# Substitutions in a nanobody modelled against an oomycete RanBD1 domain-containing protein

Target, a RanBD1 domain-containing protein from Oomycota: SDSPDDDCVFDAEKAKVFEFKKDEKRWADKGLHPLKVLVNKDSKKARILVRNEIGKIVLNSSLYKGMSIKAHETKGKKTGVIVSLQVDGAMTQYLLKVNAAKVDEFTKALEKAAASS

Starting nanobody, numbered sequentially along the chain: EVQLQASGGGLVQPGGSLRLSCAASGITFDDYYMSWYRQAPGKQREVVATIIGEDSPSYQDSVEGRFTISRDMAKNTVYLQMNSLKPEDTAVYFCNADDDFDLAIEYWGQGTQVTVSS

Computed backbone of the complex, before any changes:
């Protein structure tokens, strides 16, 4: 785990991260980085953590009960999820793409972690 | 053998324009996410623009409105139109192809130098 106080319940070595810009109606490219879903051992609060290669935060946002987790598909196959997360005081949509083989696992981890938050 | 050949770099004044090209062989762009990255001296390589799916381009915040990524399927070529260039755009630019379904499968072109200076 990247934090001794957290359990890592999902880990992707590479995830493409896109942030939706409402005012411009476009996806902003935040790059390709490792992604983790973390659950605090004591509080059971969950978050998505994305760091670049030198450890700087690209995304660090809490999950919450009732959050929408929508499948994103490429050529009829799931390749990621679209979620709404609070970043800098505003609810912002993120498209999080991972290897297609891991999308079901990723979705289930998010659903479980969000429910326990 | 997969090859990505980037070209079109050069020296321009602030406010000028350049068009980069990345010609591919050994793959078709339908099966890959195509991106441009850049690396300035002493900095980490960073994404500039990506084509998502067939027609939904995505850009780093600092280039939105100034740069346009596009592709020509008949020529198997990806372009980066760079307008209103600033000194901070100075970098080596690389084109990249990532497989749609397995992100460990990736290809990189050689870089092309873009220098924006008075």
């Amino acid at each position: 785990s990247d934090s001794p106080d957290d359990d890592c319940v999902f880990d992707a070595e590479k995830a493409k991260v896109f942030e939706f810009k409402k005012d411009e109606k476009r996806w902003a490219d935040k790059g390709l980085h490792p992604l983790k879903v973390l659950v605090n051992k004591d509080s059971k609060k969950a978050r998505i953590l994305v760091r670049n290669e030198i450890g700087k935060i690209v995304l660090n946002s809490s999950l919450y009960k009732g959050m929408s987790i929508k499948a994103h598909e490429t050529k009829g196959k799931k390749t990621g999820v679209i979620v709404s997360l609070q970043v800098d005081g505003a609810m912002t949509q993120y498209l999080l793409k991972v290897n297609a083989a891991k999308v079901d696992e990723f979705t289930k981890a998010l659903e479980k972690a969000a429910a326990s938050s | 053998e997969v090859q990505l050949q980037a070209s079109g770099g050069g020296l321009v004044q602030p406010g000028g324009s350049l068009r980069l090209s990345c010609a591919a062989s050994g793959i078709t762009f339908d099966d890959y996410y195509m991106s441009w990255y850049r690396q300035a001296p002493g900095k980490q390589r960073e994404v500039v623009a990506t084509i998502i799916g067939e027609d939904s381009p995505s850009y780093q915040d600092s280039v939105e409105g100034r740069f346009t990524i596009s592709r020509d399927m008949a020529k198997n070529t990806v372009y980066l139109q760079m307008n209103s260039l600033k000194p901070e755009d100075t970098a080596v630019y690389f084109c990249n192809a990532d497989d749609d379904f397995d992100l460990a499968i990736e290809y990189w072109g050689q870089g092309t130098q873009v220098t924006v200076s008075s």

All structures and outcomes below are computational predictions, and none has been tested experimentally.

Design 1. Glycine was introduced in place of Asp102 in the binder's CDR3. According to the prediction, this variant bound far worse than the parent sequence (the best design at the time, here the starting nanobody). Asp102 had only grazed target Asn99, and the variant could not be placed reliably on the target. So marginal a contact did not explain the loss, although glycine may have loosened the loop between the interface residues Phe101 and Leu103.

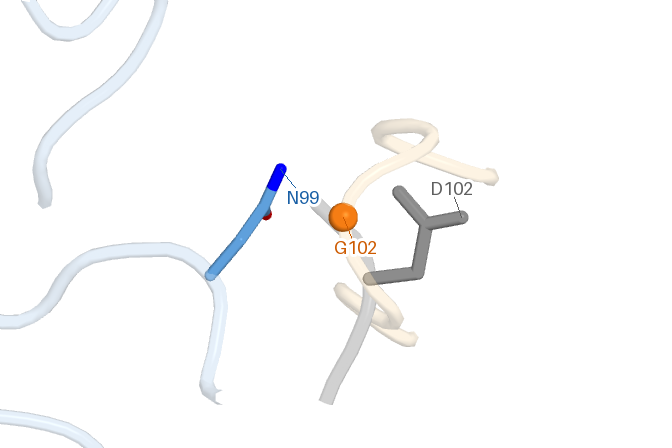
Glycine in place of Asp102, overlaid on the parent pose near target Asn99, with the old side chain in gray, the new residue in orange and the target in blue. These views use one predicted model apiece and draw its polar contacts as dashes; a bond that most other predictions lack is treated as absent in the text.

Design 2. With valine in place of Ile52 in CDR2, the predicted outcome was a loss of binding relative to the parent sequence. Ile52 had rested against target Phe18, whereas the variant had no dependable pose. Valine is one carbon shorter and may have reached the aromatic ring less well.

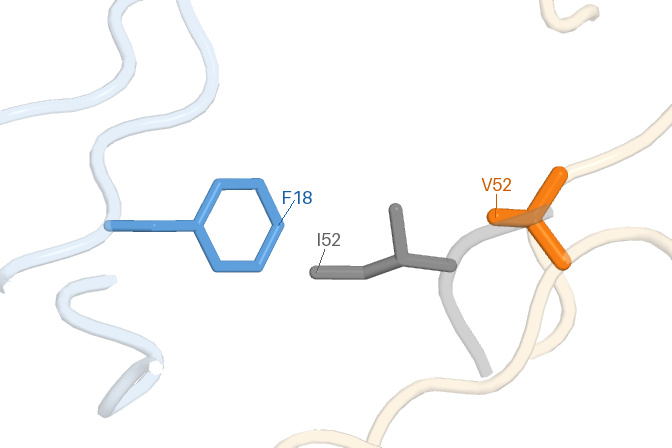
Valine in place of Ile52, beside target Phe18.

Design 3. The variant with isoleucine in place of Ser58 in CDR2 was expected to bind far less tightly than the parent sequence. Ser58 had lain against target Phe18 and Trp27 and hydrogen-bonded to the backbone of Trp27 and Asp29. The variant's placement was uncertain. A bulky, branched side chain probably did not fit so close to the target strand.

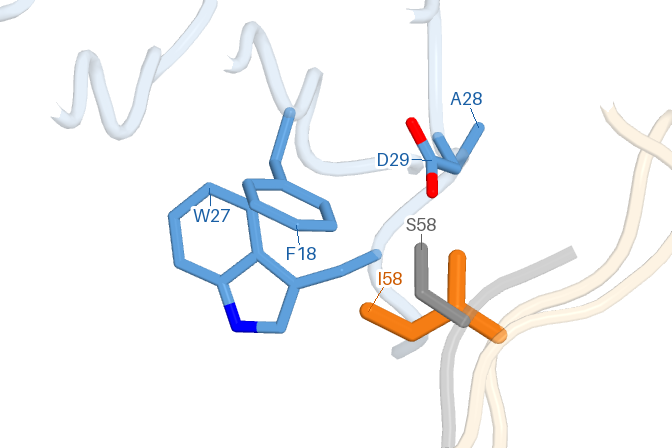
Isoleucine in place of Ser58, with target Phe18, Trp27, Ala28 and Asp29.

Design 4. Bearing proline in place of Tyr33 in CDR1, the binder was predicted to bind much less strongly. Tyr33 had lain along target Lys16 and Lys97 and hydrogen-bonded to the latter. No reliable complex emerged for the variant. Proline lacks the reach and hydroxyl of tyrosine, and it may also have distorted the binder's backbone.

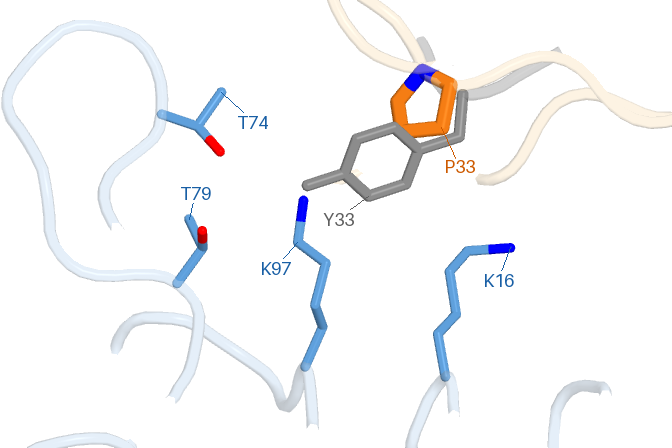
Proline in place of Tyr33, overlaid on the parent pose with target Lys16, Thr74, Thr79 and Lys97.

Design 5. Asparagine in place of Asp30 in CDR1 gave a variant that, according to the prediction, bound worse than the parent sequence. Asp30 had formed a backbone hydrogen bond with target Lys75, and the variant's pose was unresolved. Asparagine could in principle make the same bond, so weaker electrostatic attraction to the lysine was a possible cause.

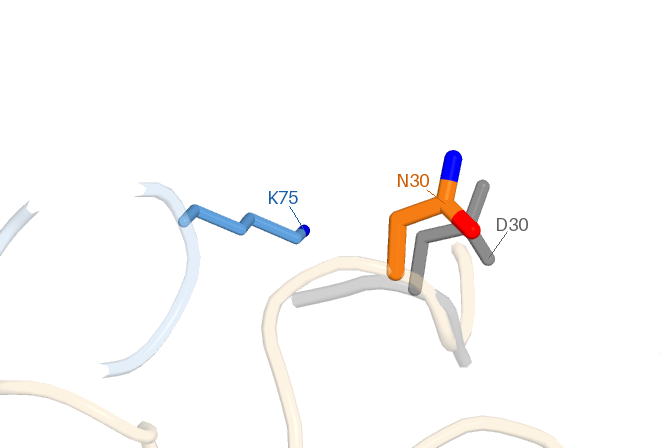
Asparagine in place of Asp30, near target Lys75.

Design 6. For tryptophan in place of Tyr59 in CDR2, the computed outcome against the parent sequence was a loss. Tyr59 had paired with target Asp29 through a hydrogen bond between the two backbones. The variant lacked a trustworthy pose. Because that bond did not involve the side chain, any effect was probably indirect, perhaps from the larger ring disturbing the alignment of the chains.

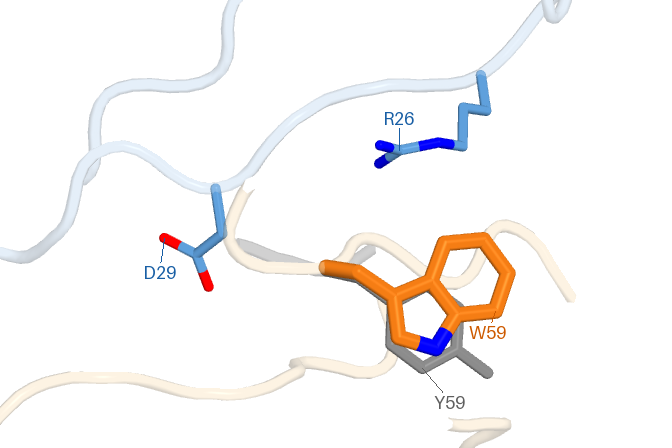
Tryptophan in place of Tyr59, with target Arg26 and Asp29.

Design 7. The variant with asparagine in place of Asp98 in CDR3 was expected to bind far more tightly than the parent sequence. Asp98 had formed a salt bridge with target Lys16, and Asn98 stayed against that lysine through a hydrogen bond. Elsewhere, binder Tyr33, Asp100 and Leu103 gained contacts with target Phe18, Thr74 and Leu32, respectively, while Asp30 lost its bond to Lys75 and Ile52 left Phe18. A neutral amide may have been cheaper to bury than a carboxylate, or may have eased repulsion within the acidic CDR3. The substitution was carried forward.

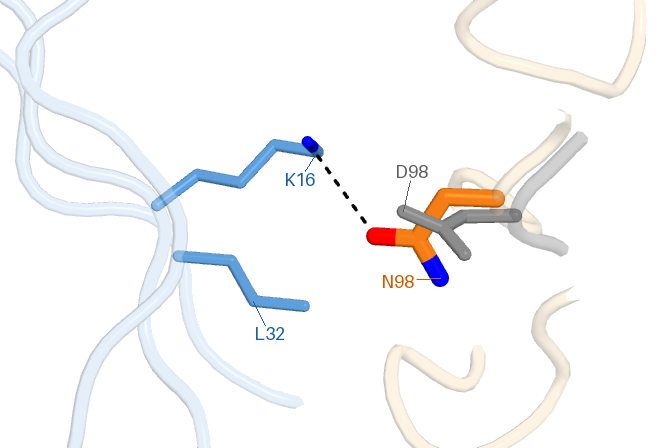
Asparagine in place of Asp98, with target Lys16 and Leu32.

Design 8. Bearing arginine in place of Asp100 and phenylalanine in place of Leu103, both in CDR3, the binder had about the same predicted strength as its parent. Arg100 remained against target Thr74 but gave up the aspartate's hydrogen bond to it and a salt bridge with Lys97, and it brought positive charge near Lys75. Phe103 kept the backbone bond to target Asn99 and most of the leucine's contacts, exchanging Ala15 for Lys97. Either both substitutions were tolerated or their effects cancelled, and neither was retained.

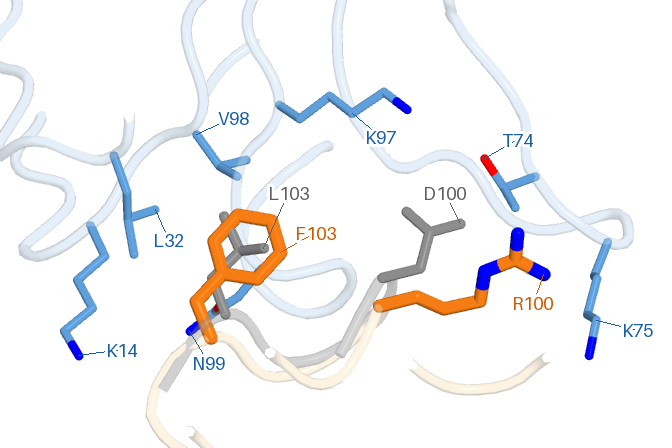
Arginine in place of Asp100 and phenylalanine in place of Leu103, with target Lys14, Leu32, Thr74, Lys75 and Lys97.

Design 9. Histidine in place of Tyr59 was combined with phenylalanine in place of Asp102. According to the prediction, the variant bound far worse than the parent sequence. Both original residues had made only glancing contacts in this parent. His59 paired with the backbone of target Asp29, and Phe102 lay against target Asn99 with a backbone hydrogen bond. However, binder Asn98 lost its hydrogen bond to Lys16, and Ser58 lost its bond to Trp27. These losses may have outweighed the new contacts, but the effect could not be assigned to either substitution.

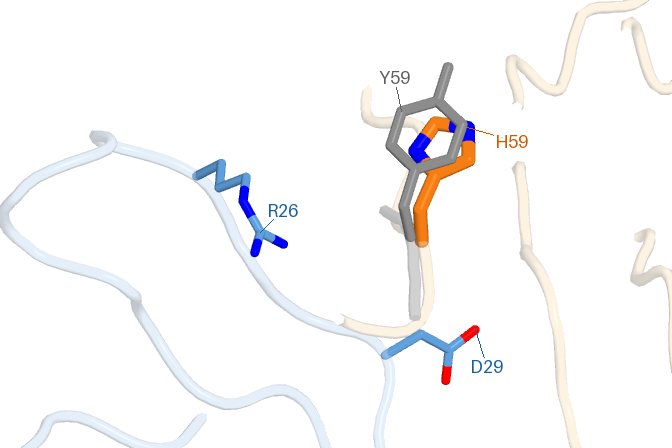
Histidine in place of Tyr59, with target Arg26 and Asp29.

Design 10. For leucine in place of Tyr33 together with tryptophan in place of Asn98, the modelled outcome was a loss relative to the parent sequence. Leu33 still touched target Lys16 and Lys97 but lacked the tyrosine's hydrogen bond to Lys97 and its contact with Phe18. Trp98 lay against target Lys14 and Leu32 and no longer engaged Lys16. The added hydrophobic surface apparently did not compensate for the polar bonds to the lysines, although the two substitutions were not tested separately.

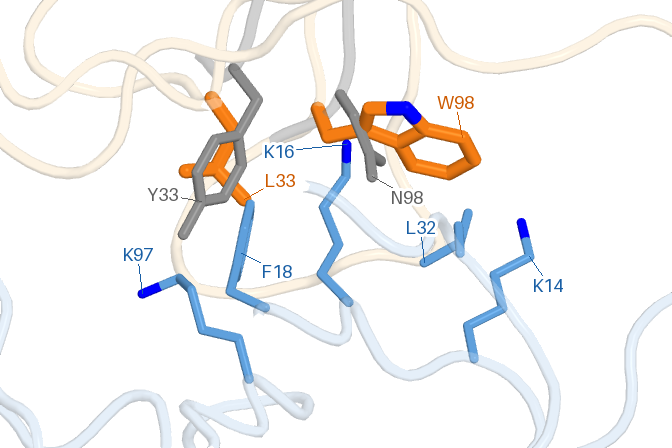
Leucine in place of Tyr33 and tryptophan in place of Asn98, with target Lys14, Lys16, Phe18, Leu32 and Lys97.

Design 11. The variant with methionine in place of Phe101 and glycine in place of Leu103 was expected to bind far less tightly than the parent sequence. Met101 preserved the contacts with target Thr74, Lys77 and Thr79 but lost Ala100 and its backbone bond. Leu103 had touched target Lys14, Ala15, Lys16, Leu32 and Val98 and bonded through its backbone to Asn99, whereas Gly103 merely brushed Leu32. Binder Asn98 also lost its bond to Lys16. Removing the leucine side chain plausibly contributed, but methionine may have shared responsibility.

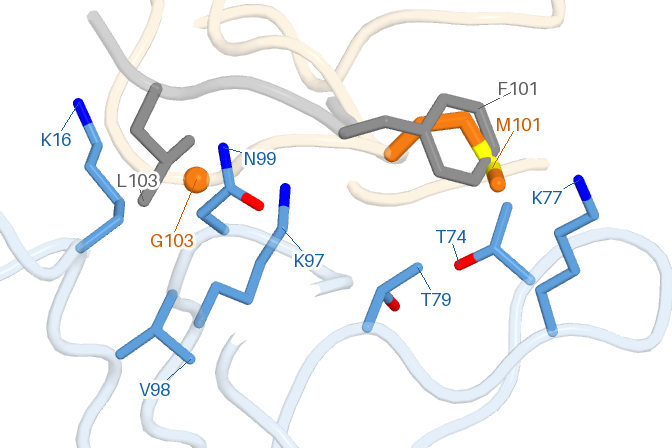
Methionine in place of Phe101 and glycine in place of Leu103, with target Lys16, Thr74, Lys77, Thr79 and Val98.

Design 12. Bearing asparagine in place of Phe101 as its only new substitution, the binder was predicted to bind much less strongly. Phe101 had sat among target Thr74, Lys77, Thr79 and Ala100, pairing with the backbone of Ala100. The variant could not be positioned with confidence. In this parent, the interface may have depended on the ring covering the nonpolar parts of those residues.

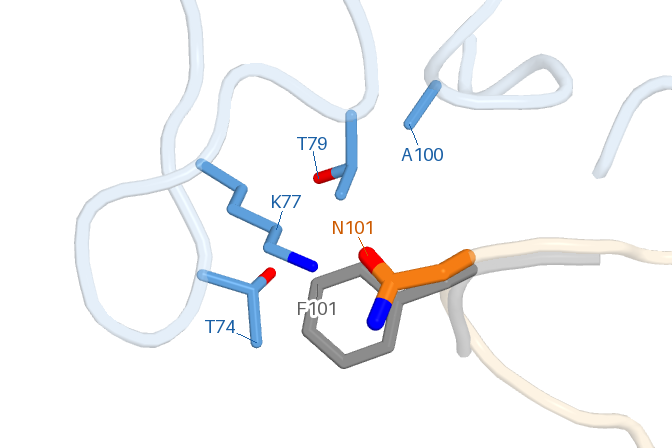
Asparagine in place of Phe101, with target Thr74, Lys77, Thr79 and Ala100.

Design 13. Valine in place of Ala104 in CDR3 gave a variant that, according to the prediction, bound about as well as the parent sequence. Ala104 had only skimmed target Lys14 and Asn99. Val104 made fuller contact with Lys14, but binder Glu106 lost its salt bridge to that lysine, which may have offset any benefit. The substitution was not kept.

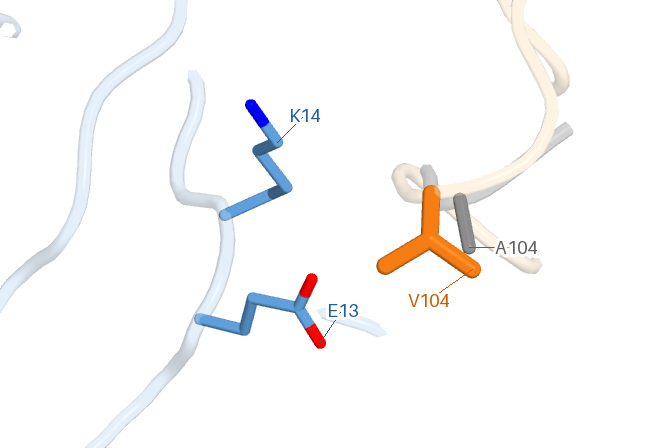
Valine in place of Ala104, with target Glu13 and Lys14.

Design 14. For alanine in place of Ser58, the predicted outcome was a gain over the parent sequence. Ser58 had touched target Phe18 and Asp29 and hydrogen-bonded to the backbone of Trp27. Ala58 gave up that bond but fitted against all three residues. Binder Thr50 and Ile52 also came into contact with Phe18, while Tyr33 moved off it. Together with the isoleucine result, this suggested a tight site that suited a small nonpolar side chain and did not need a hydroxyl. Ala58 was carried forward alongside Asn98.

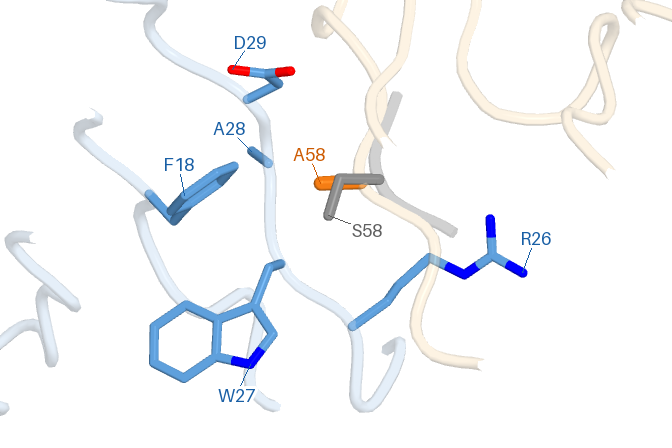
Alanine in place of Ser58, with target Phe18, Arg26, Trp27, Ala28 and Asp29.

Design 15. Asparagine was again introduced in place of Phe101, now in the parent containing Ala58. The variant was expected to bind about as well as that parent sequence. Asn101 exchanged the ring's contacts and the backbone bond to target Ala100 for a hydrogen bond to Lys77, and binder Asp100 gained a salt bridge with the same lysine. The contrast with design 12 suggested that a better-seated CDR2 made the ring dispensable, although the contacts did not establish this. Phe101 was retained.

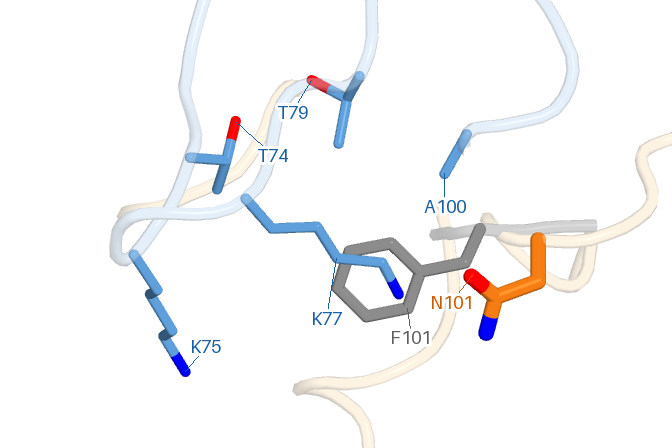
Asparagine in place of Phe101, with target Thr74, Lys75, Lys77, Thr79 and Ala100.

Design 16. Bearing isoleucine in place of Tyr59, the binder had essentially unchanged predicted strength. Ile59 preserved the tyrosine's backbone pairing with target Trp27 and Asp29 and added a backbone bond to Arg26, while binder Asp61 came near the like-charged target Glu19. The position thus seemed to act mainly through its backbone, although the earlier tryptophan result indicated that the side chain could still matter. Tyr59 was kept.

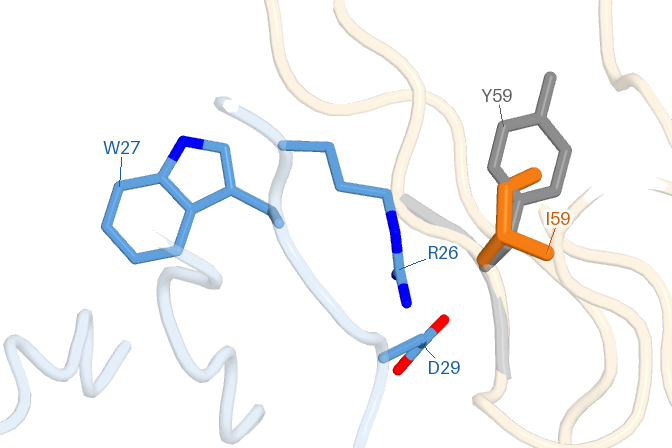
Isoleucine in place of Tyr59, with target Arg26, Trp27 and Asp29.

Design 17. Glutamine in place of Asp100 was combined with glutamate in place of Ala104. According to the prediction, the variant bound better than the parent sequence. Asp100 had rested on target Thr74, whereas Gln100 only brushed Thr74 and Thr79. Glu104 lay against target Lys14 more fully than alanine had, but it also approached the like-charged Glu13. These contacts did not clearly explain the gain, and neither substitution could be credited alone. Both were carried forward.

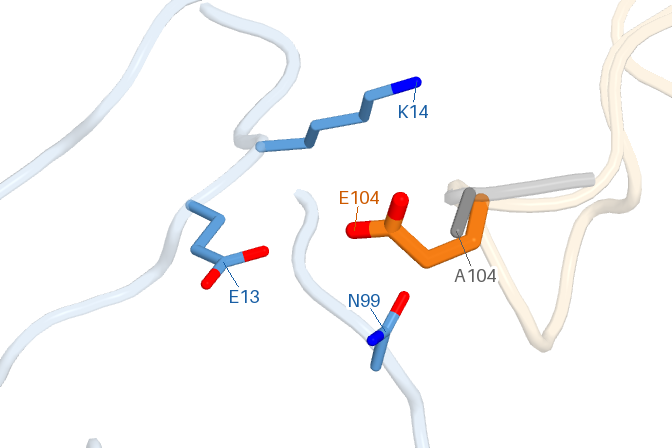
Glutamate in place of Ala104, with target Glu13, Lys14 and Asn99.

Design 17 was the best overall, with a confidently modelled interface and far better predicted binding than the starting nanobody. It carried Ala58, Asn98, Gln100 and Glu104.

Final sequence: EVQLQASGGGLVQPGGSLRLSCAASGITFDDYYMSWYRQAPGKQREVVATIIGEDSPAYQDSVEGRFTISRDMAKNTVYLQMNSLKPEDTAVYFCNANDQFDLEIEYWGQGTQVTVSS

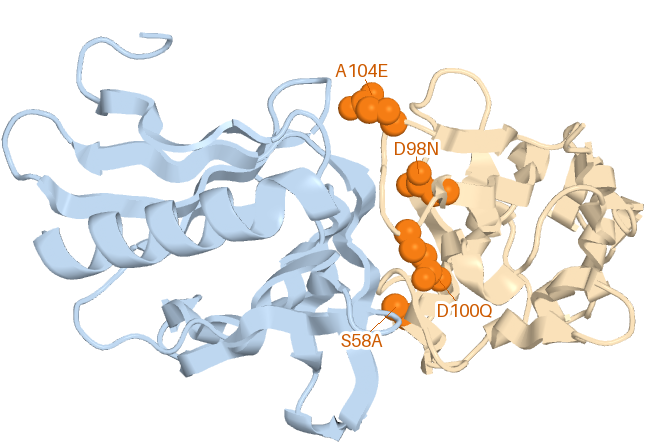
The final complex, with the target in pale blue, the binder in pale orange and the side chains that differ from the start as orange spheres.

At the target's Phe18 and Trp27, the predictions favored a close nonpolar fit, with isoleucine at binder position 52 and alanine at 58, beside backbone pairing from position 59 to target Trp27 and Asp29. At target Lys16 and Lys97 they favored hydrogen-bonding side chains, namely Tyr33 and, most clearly, neutral Asn98 over a charged aspartate. Binder position 103 appeared to need a sizeable hydrophobic side chain near target Lys14 and Val98. Phenylalanine was the safer choice at 101, since asparagine was tolerated only alongside Ala58, and Gln100 and Glu104 were favored as a pair. Acidic binder residues formed salt bridges around this core, with Asp31 meeting target Lys75, Asp61 meeting Lys21 and Lys30, Glu64 meeting Arg26, and Glu106 meeting Lys14, although none was tested by substitution.

The predictions disfavored branched bulk at binder position 58, a shorter side chain at 52, tryptophan at 59, proline at 33, asparagine at 30 and glycine at 102, as well as the paired substitutions that included His59, Trp98 or Gly103. Although the target surface was rich in lysine, the modelled binding appeared to benefit more from close fit and well-placed hydrogen bonds than from offering every lysine an opposite charge.